The target is an aminomethyltransferase C-terminal domain-containing protein from Echinostomatoidea.

Target sequence: MTNKASVKKKRVGLSGPSGPQARPGSKILCDASQEAVGEVTSGCLSPTLGHNIAMAYVRSDLASPGQNLQVEIRGKLFPYSVTALPFVPSHYVRRPKSK

Its site is a patch of strands and flanking loops, addressed here by an 84-residue helical minibinder.

Starting binder: SNPSEEKILKEFEEKLEELRKELKNIPEDDEEKKEEFIDHVGMIMAAFGPYSKKIKEKAEKLIKEMPEDLRKKALKIFKEIFGQ

Structure prediction before any mutation:
Amino acid sequence: MTNKASVKKKRVGLSGPSGPQARPGSKILCDASQEAVGEVTSGCLSPTLGHNIAMAYVRSDLASPGQNLQVEIRGKLFPYSVTALPFVPSHYVRRPKSK
Amino acid sequence: SNPSEEKILKEFEEKLEELRKELKNIPEDDEEKKEEFIDHVGMIMAAFGPYSKKIKEKAEKLIKEMPEDLRKKALKIFKEIFGQ
Repeated sequence: MTNKASVKKKRVGLSGPSGPQARPGSKILCDASQEAVGEVTSGCLSPTLGHNIAMAYVRSDLASPGQNLQVEIRGKLFPYSVTALPFVPSHYVRRPKSK
Repeated sequence: SNPSEEKILKEFEEKLEELRKELKNIPEDDEEKKEEFIDHVGMIMAAFGPYSKKIKEKAEKLIKEMPEDLRKKALKIFKEIFGQ
């Protein structure tokens, strides 16, 4: 349950490594400060993309695509990065600069 | 049969059930929740599609259950992920 009226947070996508899935409620930390800056709302290991992805609310100053964050899953920190929503191939295909 | 595929299909079905519950809880006049739902649908479709024809068919079934305004938005994402 998110309360966007109480904190300036923005809904974003996240792309992460293979491994355990982020779950609703997983804490998101600022990479540099280790400050809690958001929360995962849904996550899954994508068989299509070959890595974990998630949807989350994060502090708006950390919501730009490409922003590095950490997600805490069962006491361990995993590197995630912000991906633009909606999740469509043009958003994750556009990340490589290989035209 | 392929145990990985069966596990993947089962996980997808669980995600679709969560989306169905989310859909039922969206107030008709709450555009923020509608946008959140569409983004969530898109993430689930991107995660699993176009993994198999069964995934595509189940995604189509979910979309048909949506009110018209949500269905139109979900179909645009569906076409980008599944290629029509």

The target's strands present Arg11, Ser42, Ile53, Met55 and Tyr57, and its loops add Pro47 to Leu49 and Leu85 to Pro89. All structures and binding effects here are computed, and only experiments could confirm them. Each step makes swaps in the parent sequence, the best binder so far.

## Step 1

Binder Ala46 touches target Phe87, Ala47 hydrogen-bonds through its backbone to target Ser46 and Thr48, and Glu80 meets target Val88. What does A46R+A47P+E80D do?

It ranks far worse and is dropped. Arg46 only grazes the target, Asp80 loses contact, and Pro47 gives up the bond to target Ser46. Proline may strain the helix, but no swap is isolated.

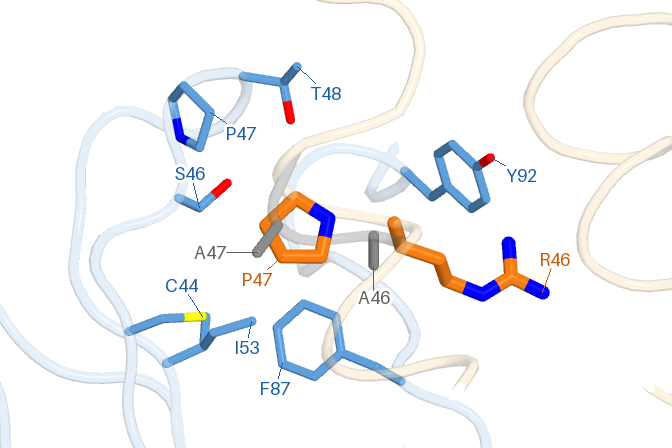
A47P and A46R near target Ser46, Thr48 and Phe87, with old side chains gray, new ones orange and target residues blue. Throughout, dashed lines are the polar contacts of just the one model drawn; some don't hold up in repeat predictions, and the text doesn't count them.

## Step 2

Binder Asp39 forms a salt bridge with target Arg11, while Ala47 and Phe48 hold the target's Ser46 to Thr48 stretch. How does D39T+A47L+F48Y fare?

Predicted affinity is far lower, so the parent stays. The binder cannot be placed reliably, leaving lost charge pairing and crowding at position 47 as guesses.

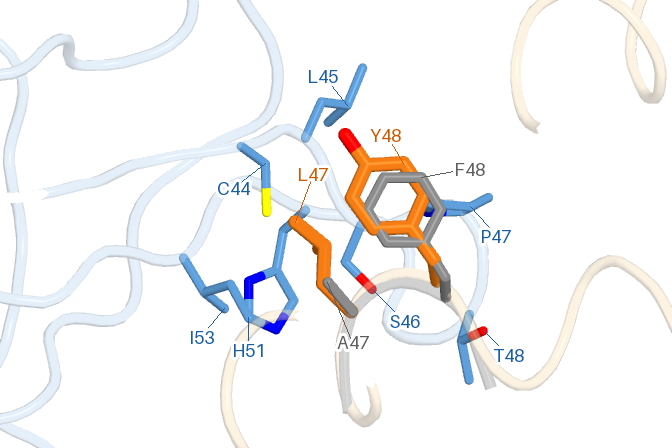
A47L and F48Y, overlaid on the parent's pose, near target Ser46, Pro47 and Thr48.

## Step 3

Binder Ala46 rests on target Phe87. What comes of adding a hydroxyl with A46S?

The rank is about the same, and alanine stays. Ser46 hydrogen-bonds to the target's Phe87 backbone and Tyr92, perhaps only repaying the cost of shedding water.

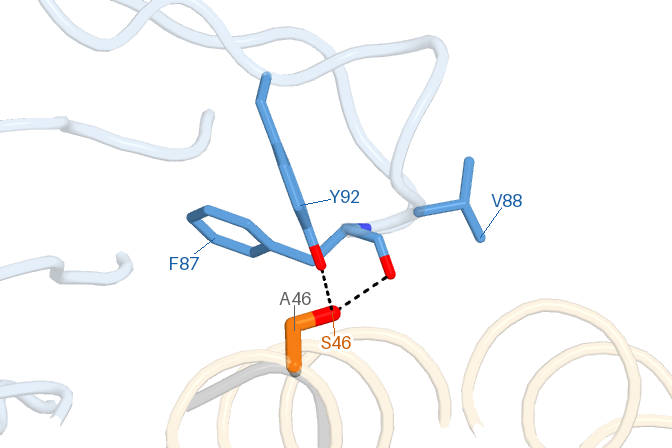
A46S beside target Phe87, Val88 and Tyr92.

## Step 4

Tyr51, in a binder loop, lies against target Pro47. What follows from Y51K?

This is a better predicted binder and becomes the parent sequence. Lys51 touches target Pro47 and Thr48 and hydrogen-bonds to the Pro47 backbone, which a flexible donor may reach more easily than a ring can. Elsewhere, binder Glu32 gains a bond to target Tyr57, while binder Glu11 loses one to target Gln21.

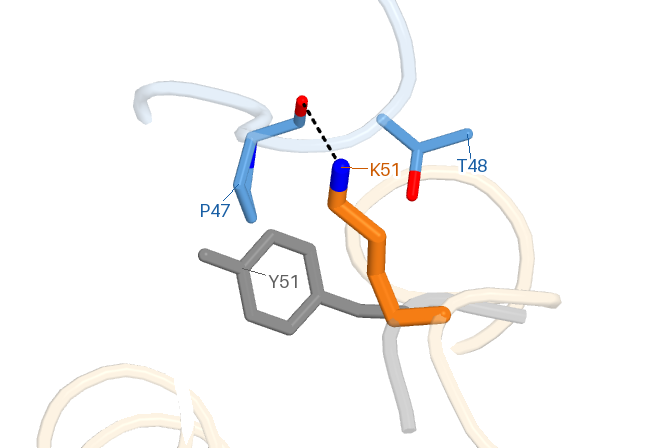
Y51K beside target Pro47 and Thr48.

## Step 5

Binder Lys15 skims target Gly43 and Cys44, while Ala46 and Glu80 touch target Phe87 and Val88, respectively. Where does K15R+A46Y+E80K rank?

It ranks better, and all three swaps carry forward. Arg15 hydrogen-bonds to the target's Ser42 and Gly43 backbone, Tyr46 spreads over target Leu49, Phe87, Val88 and Pro89, and Lys80 still meets Val88. Both the new bonds and the wider nonpolar cover plausibly contribute.

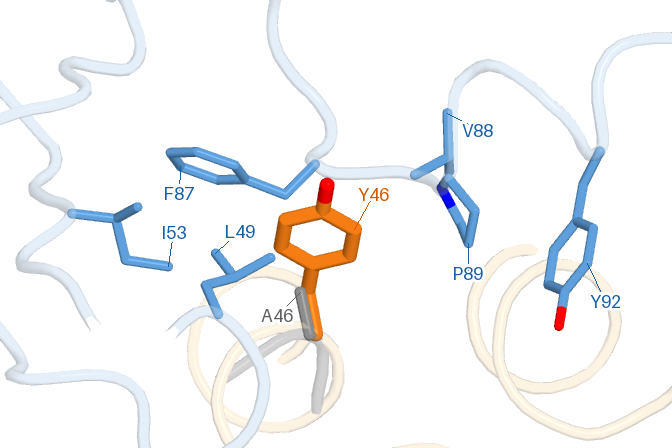
A46Y among target Leu49, Phe87, Val88 and Pro89.

## Step 6

Binder Tyr46 covers that nonpolar patch. Does removing its hydroxyl with Y46F matter?

Predicted affinity hardly moves, and tyrosine stays. Phe46 covers the same residues plus target Tyr92, suggesting that the hydroxyl is dispensable.

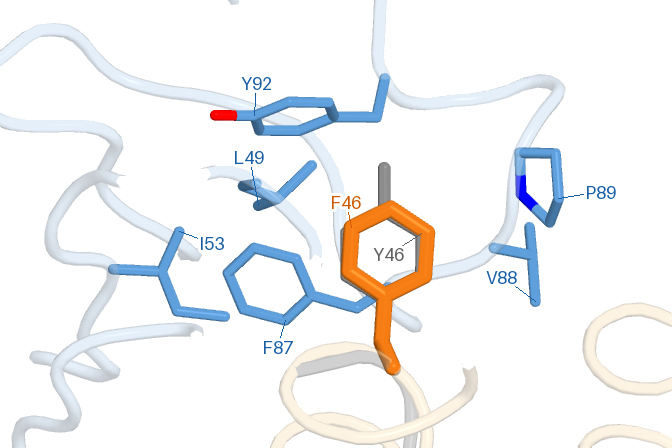
Y46F among target Leu49, Phe87, Pro89 and Tyr92.

## Step 7

The binder's terminal Gln84 has no lasting target contact. What does Q84L change?

It ranks level with the parent and is not kept. Leu84 also stays clear, apparently finding no target surface to bury.

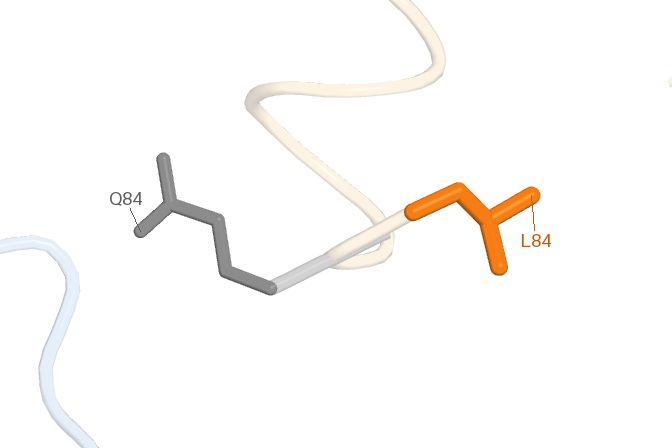
Q84L, with the old binder overlaid on the new pose and no target residue nearby.

## Step 8

Binder Phe48 leans on target Cys44 and Pro47, and its backbone bonds to target Thr48. How does F48Y compare?

It is a comparable predicted binder, so phenylalanine stays. Tyr48 repeats those contacts, and its hydroxyl seems to add nothing.

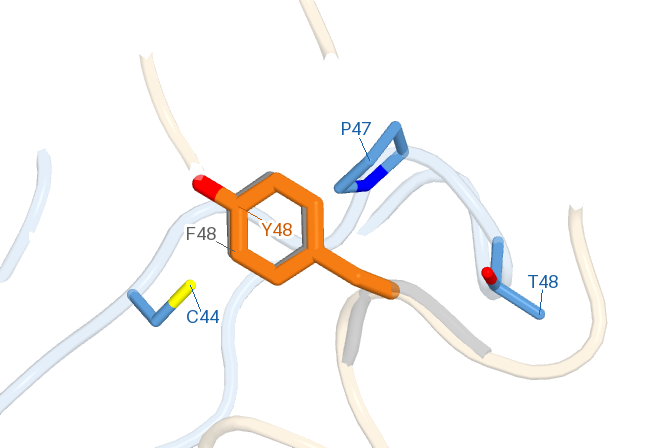
F48Y beside target Cys44, Pro47 and Thr48.

## Step 9

Binder Gln84 lies off the interface. What about shortening it with Q84N?

The two are about even by the score, and the parent stands. Asn84 finds no partner either, and binder Glu35 loses its salt bridge to target Arg11 without evident cost.

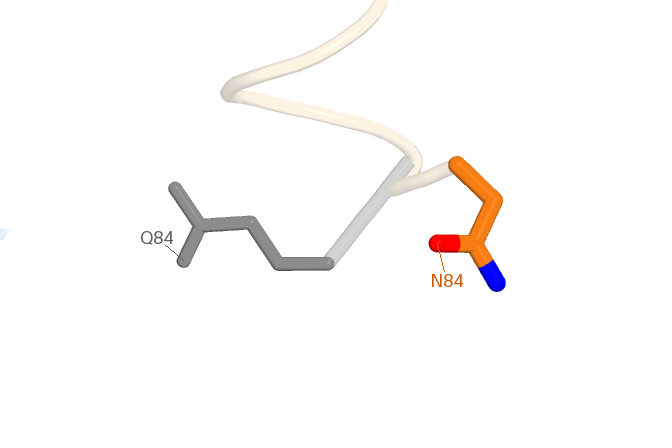
Q84N, with the old binder overlaid on the new pose and no target residue in range.

## Step 10

In the binder's first helix, Ile8 touches target Pro47, while Lys10 and Glu17 have no steady target partner. What does I8V+K10R+E17A do?

Predicted affinity is essentially unchanged, as is the parent. Val8 still reaches Pro47, so a smaller branched side chain appears sufficient. Arg10 and Ala17 remain off the interface.

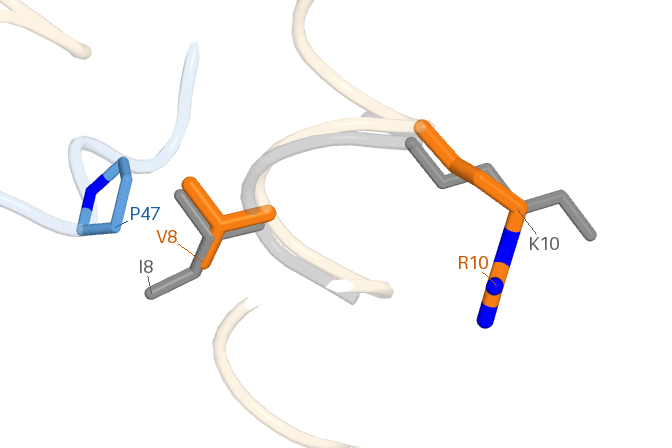
I8V and K10R, with target Pro47.

## Step 11

Binder Glu35 pairs with target Arg11, Glu36 lies against target Arg11 and Tyr57, and Phe48 against target Cys44 and Pro47. How does E35P+E36L+F48Y fare?

It is inferior by the score and is discarded. Pro35 scarcely reaches Arg11, Leu36 leaves Tyr57, and binder Glu32 also loses its Arg11 bridge. Since F48Y alone is neutral, lost negative charge or proline's disruption of the helix is the likelier cause.

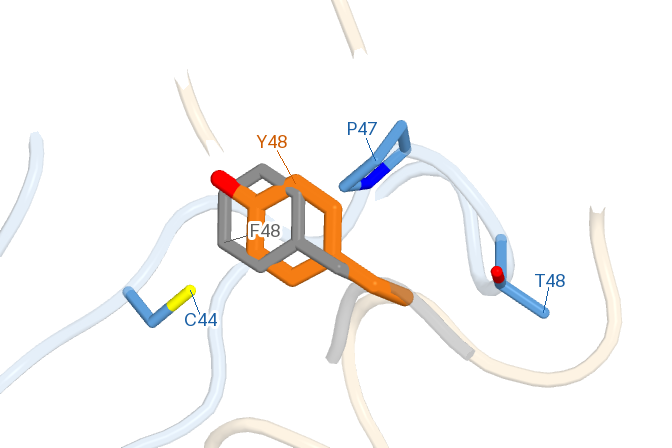
F48Y near target Cys44, Pro47 and Thr48.

## Step 12

Ile44, on the binder's second helix, makes no steady target contact. What happens with I44M?

It ranks about the same and is not adopted. Met44 reaches target Cys44, while binder Arg15 trades its bond with target Ser42 for one with Gln21. These shifts may offset each other.

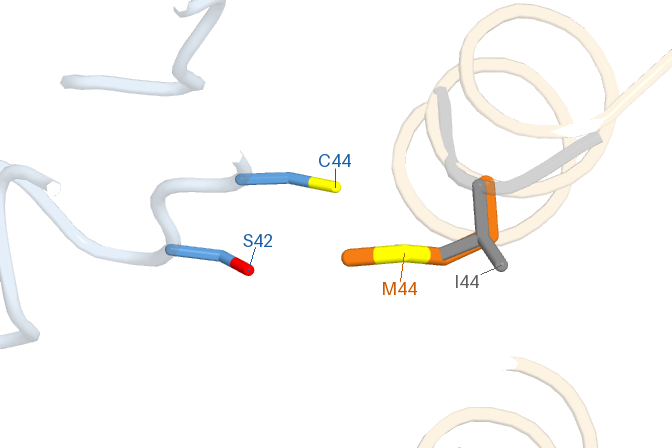
I44M beside target Ser42 and Cys44.

## Step 13

Binder Glu32 pairs with target Arg11 and hydrogen-bonds to target Tyr57. Does shortening it with E32D matter?

Predicted affinity is similar, and glutamate stays. Asp32 keeps only the salt bridge, hinting that the Tyr57 bond is expendable.

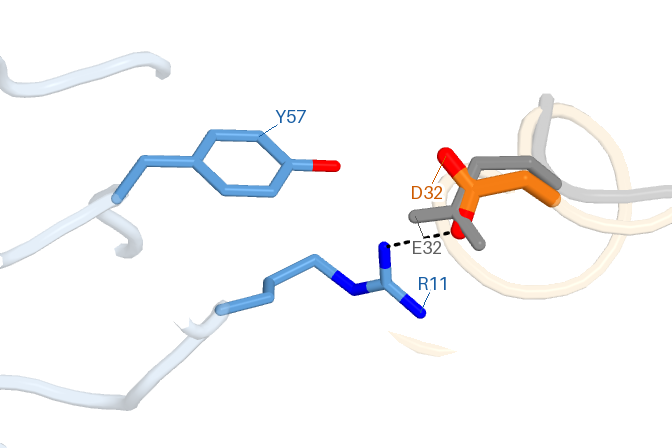
E32D beside target Arg11 and Tyr57.

## Step 14

Binder Met43 nestles among target Ser42, Ile53, Ala54, Met55 and Phe87. Binder Ala47 bonds to target Ser46 and Thr48, and Ile77 touches target Pro86. What does M43Y+A47T+I77M yield?

The result is a far poorer predicted binder, which is dropped. Tyr43 adds hydrogen bonds to the target backbone, but Thr47 loses the Thr48 bonds and Met77 only brushes Pro86. Extra bulk at 43 and 47 may spoil the close fit.

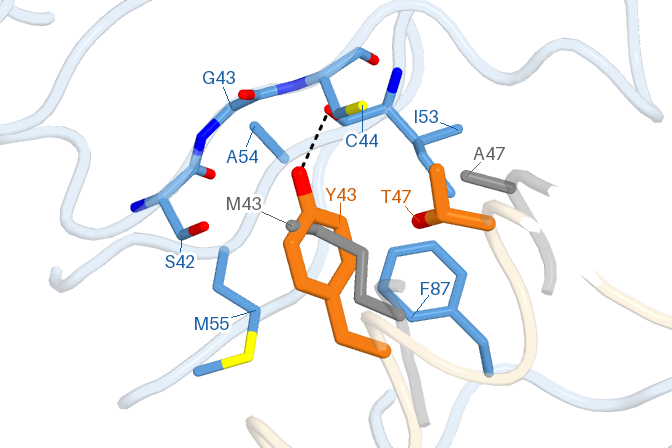
M43Y and A47T among target Ser42, Cys44, Ile53 and Met55.

## Step 15

Binder Met43 occupies that largely nonpolar pocket, Ala47 adjoins target Ser46, and Lys80 meets target Val88. Where does M43K+A47V+K80R rank?

It ranks far worse, and the parent remains. No dependable pose emerges, though burying a charge at 43 or branching at 47 could be costly.

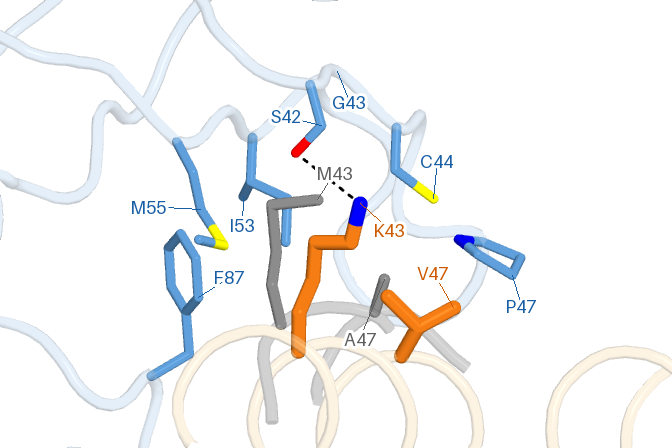
M43K and A47V near target Pro47, Ile53, Met55 and Phe87.

## Step 16

Binder Glu36 touches target Arg11 and Tyr57, Ile44 lacks a target partner, and Lys80 touches target Val88. What follows from E36D+I44Y+K80W?

Predicted affinity is lower, so none is kept. Asp36 pairs with Arg11, Tyr44 bonds to target Ser42, and Trp80 reaches target Pro86 and Tyr92. However, binder Glu32 and Glu35 lose their Arg11 bridges and Arg15 its Ser42 bond, which may outweigh the gains.

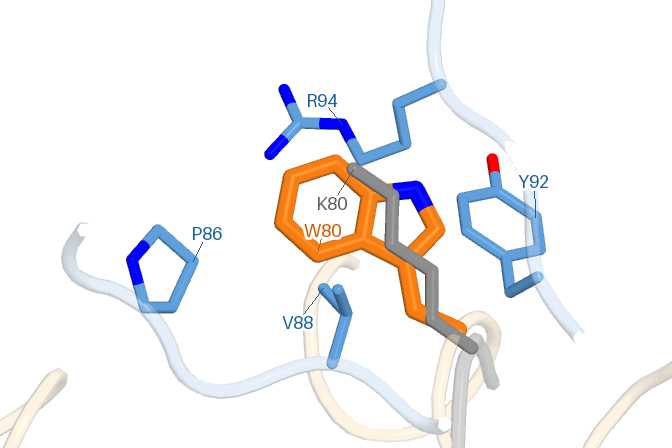
K80W near target Pro86, Val88 and Tyr92.

## Step 17

Binder Tyr46 spans target Leu49 and Phe87 to Pro89, Lys80 meets target Val88, and Lys61 is off the interface. How does Y46V+K61E+K80E compare?

It is a poorer predicted binder and is set aside. Val46 retains only Leu49 and Phe87, Glu80 still meets Val88, and binder Ile77 leaves target Pro86. Reduced nonpolar cover is a plausible cause, though the charge reversals may contribute.

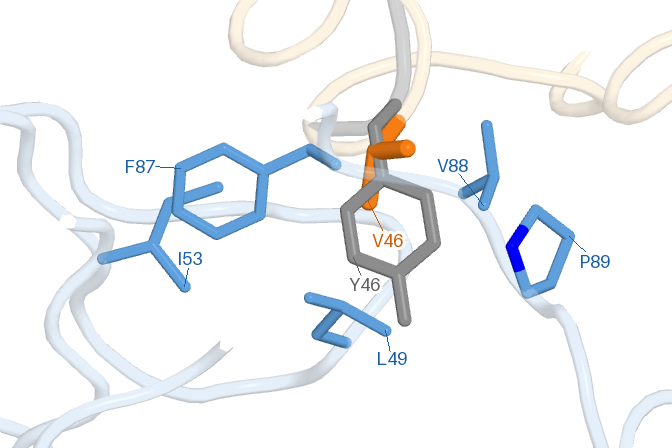
Y46V among target Leu49, Phe87, Val88 and Pro89.

## Step 18

Binder Glu35 pairs with target Arg11, Met43 fills its pocket, and Ile77 rests on target Pro86. What does E35A+M43N+I77L do?

It is far inferior by the score and is discarded. Asn43 touches only target Ile53, Ala35 cannot form the bridge, and Leu77 loses contact. A short polar residue probably underfills the pocket, although the losses cannot be separated.

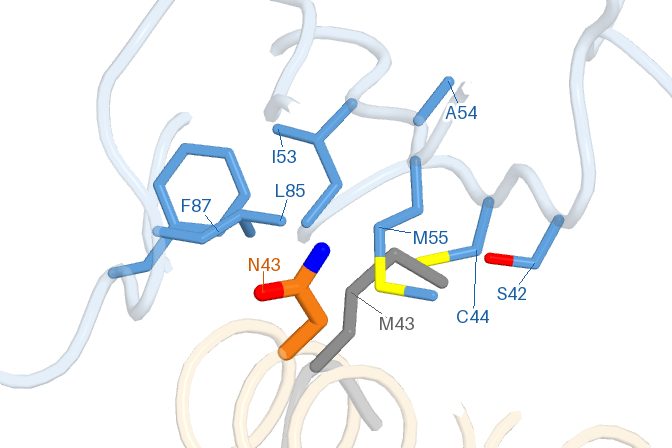
M43N among target Ser42, Ile53, Met55 and Phe87.

## Step 19

Binder Ile8 touches target Pro47, Ile44 has no steady target contact, and Ile81 grazes target Phe87 and Pro89. How does I8F+I44F+I81F fare?

Predicted affinity is far lower, and the parent stands. Phe8 keeps Pro47, Phe44 gains nothing, and Phe81 meets target Val88, Pro89 and Tyr92. Binder Glu32 and Glu35 lose their bridges to target Arg11, perhaps because the rings shift the helices.

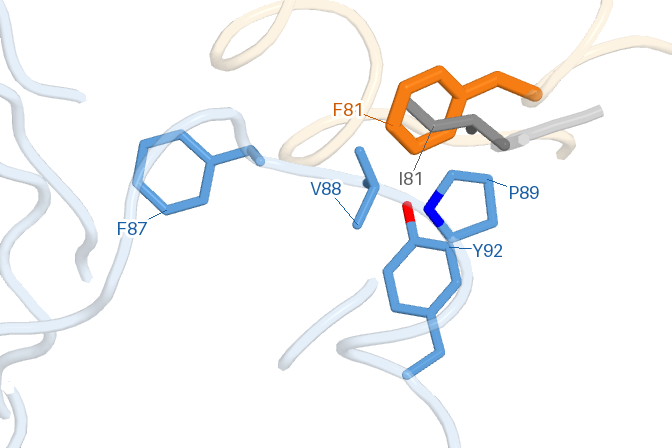
I81F near target Phe87, Val88, Pro89 and Tyr92.

## The resulting design

The best design carries K15R+A46Y+Y51K+E80K and ranks far better than the start, with a confidently predicted interface.

Final binder: SNPSEEKILKEFEERLEELRKELKNIPEDDEEKKEEFIDHVGMIMYAFGPKSKKIKEKAEKLIKEMPEDLRKKALKIFKKIFGQ

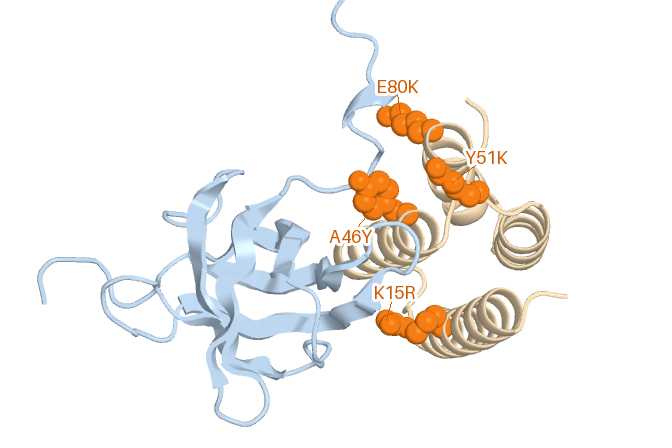
The final complex, with the target pale blue, the binder pale orange and side chains changed from the start as orange spheres.

The predictions favor an interface carried by the binder's second helix. It offers flexible, nonpolar Met43 to the pocket around target Ile53 and Met55, and tyrosine or phenylalanine at 46 to the patch around target Phe87. Small Ala47 and an aromatic residue at 48 accompany backbone bonds to target Thr48. Acidic residues at 32, 35, 36 and 39 surround target Arg11, while binder His40 and Arg15 bond to target Ser42. Lysine is favored over tyrosine at 51, although its contacts do not persist in the final model. Binder Ile8, Ile77 and Lys80 add contacts with the target's loops.

The predictions disfavor combinations that replace Met43, enlarge Ala47, put proline in the second helix, strip acids from around target Arg11 or add several bulky rings at once. These warnings all come from grouped swaps, so each one's share is uncertain. Extra hydrogen bonds alone do not ensure higher predicted affinity.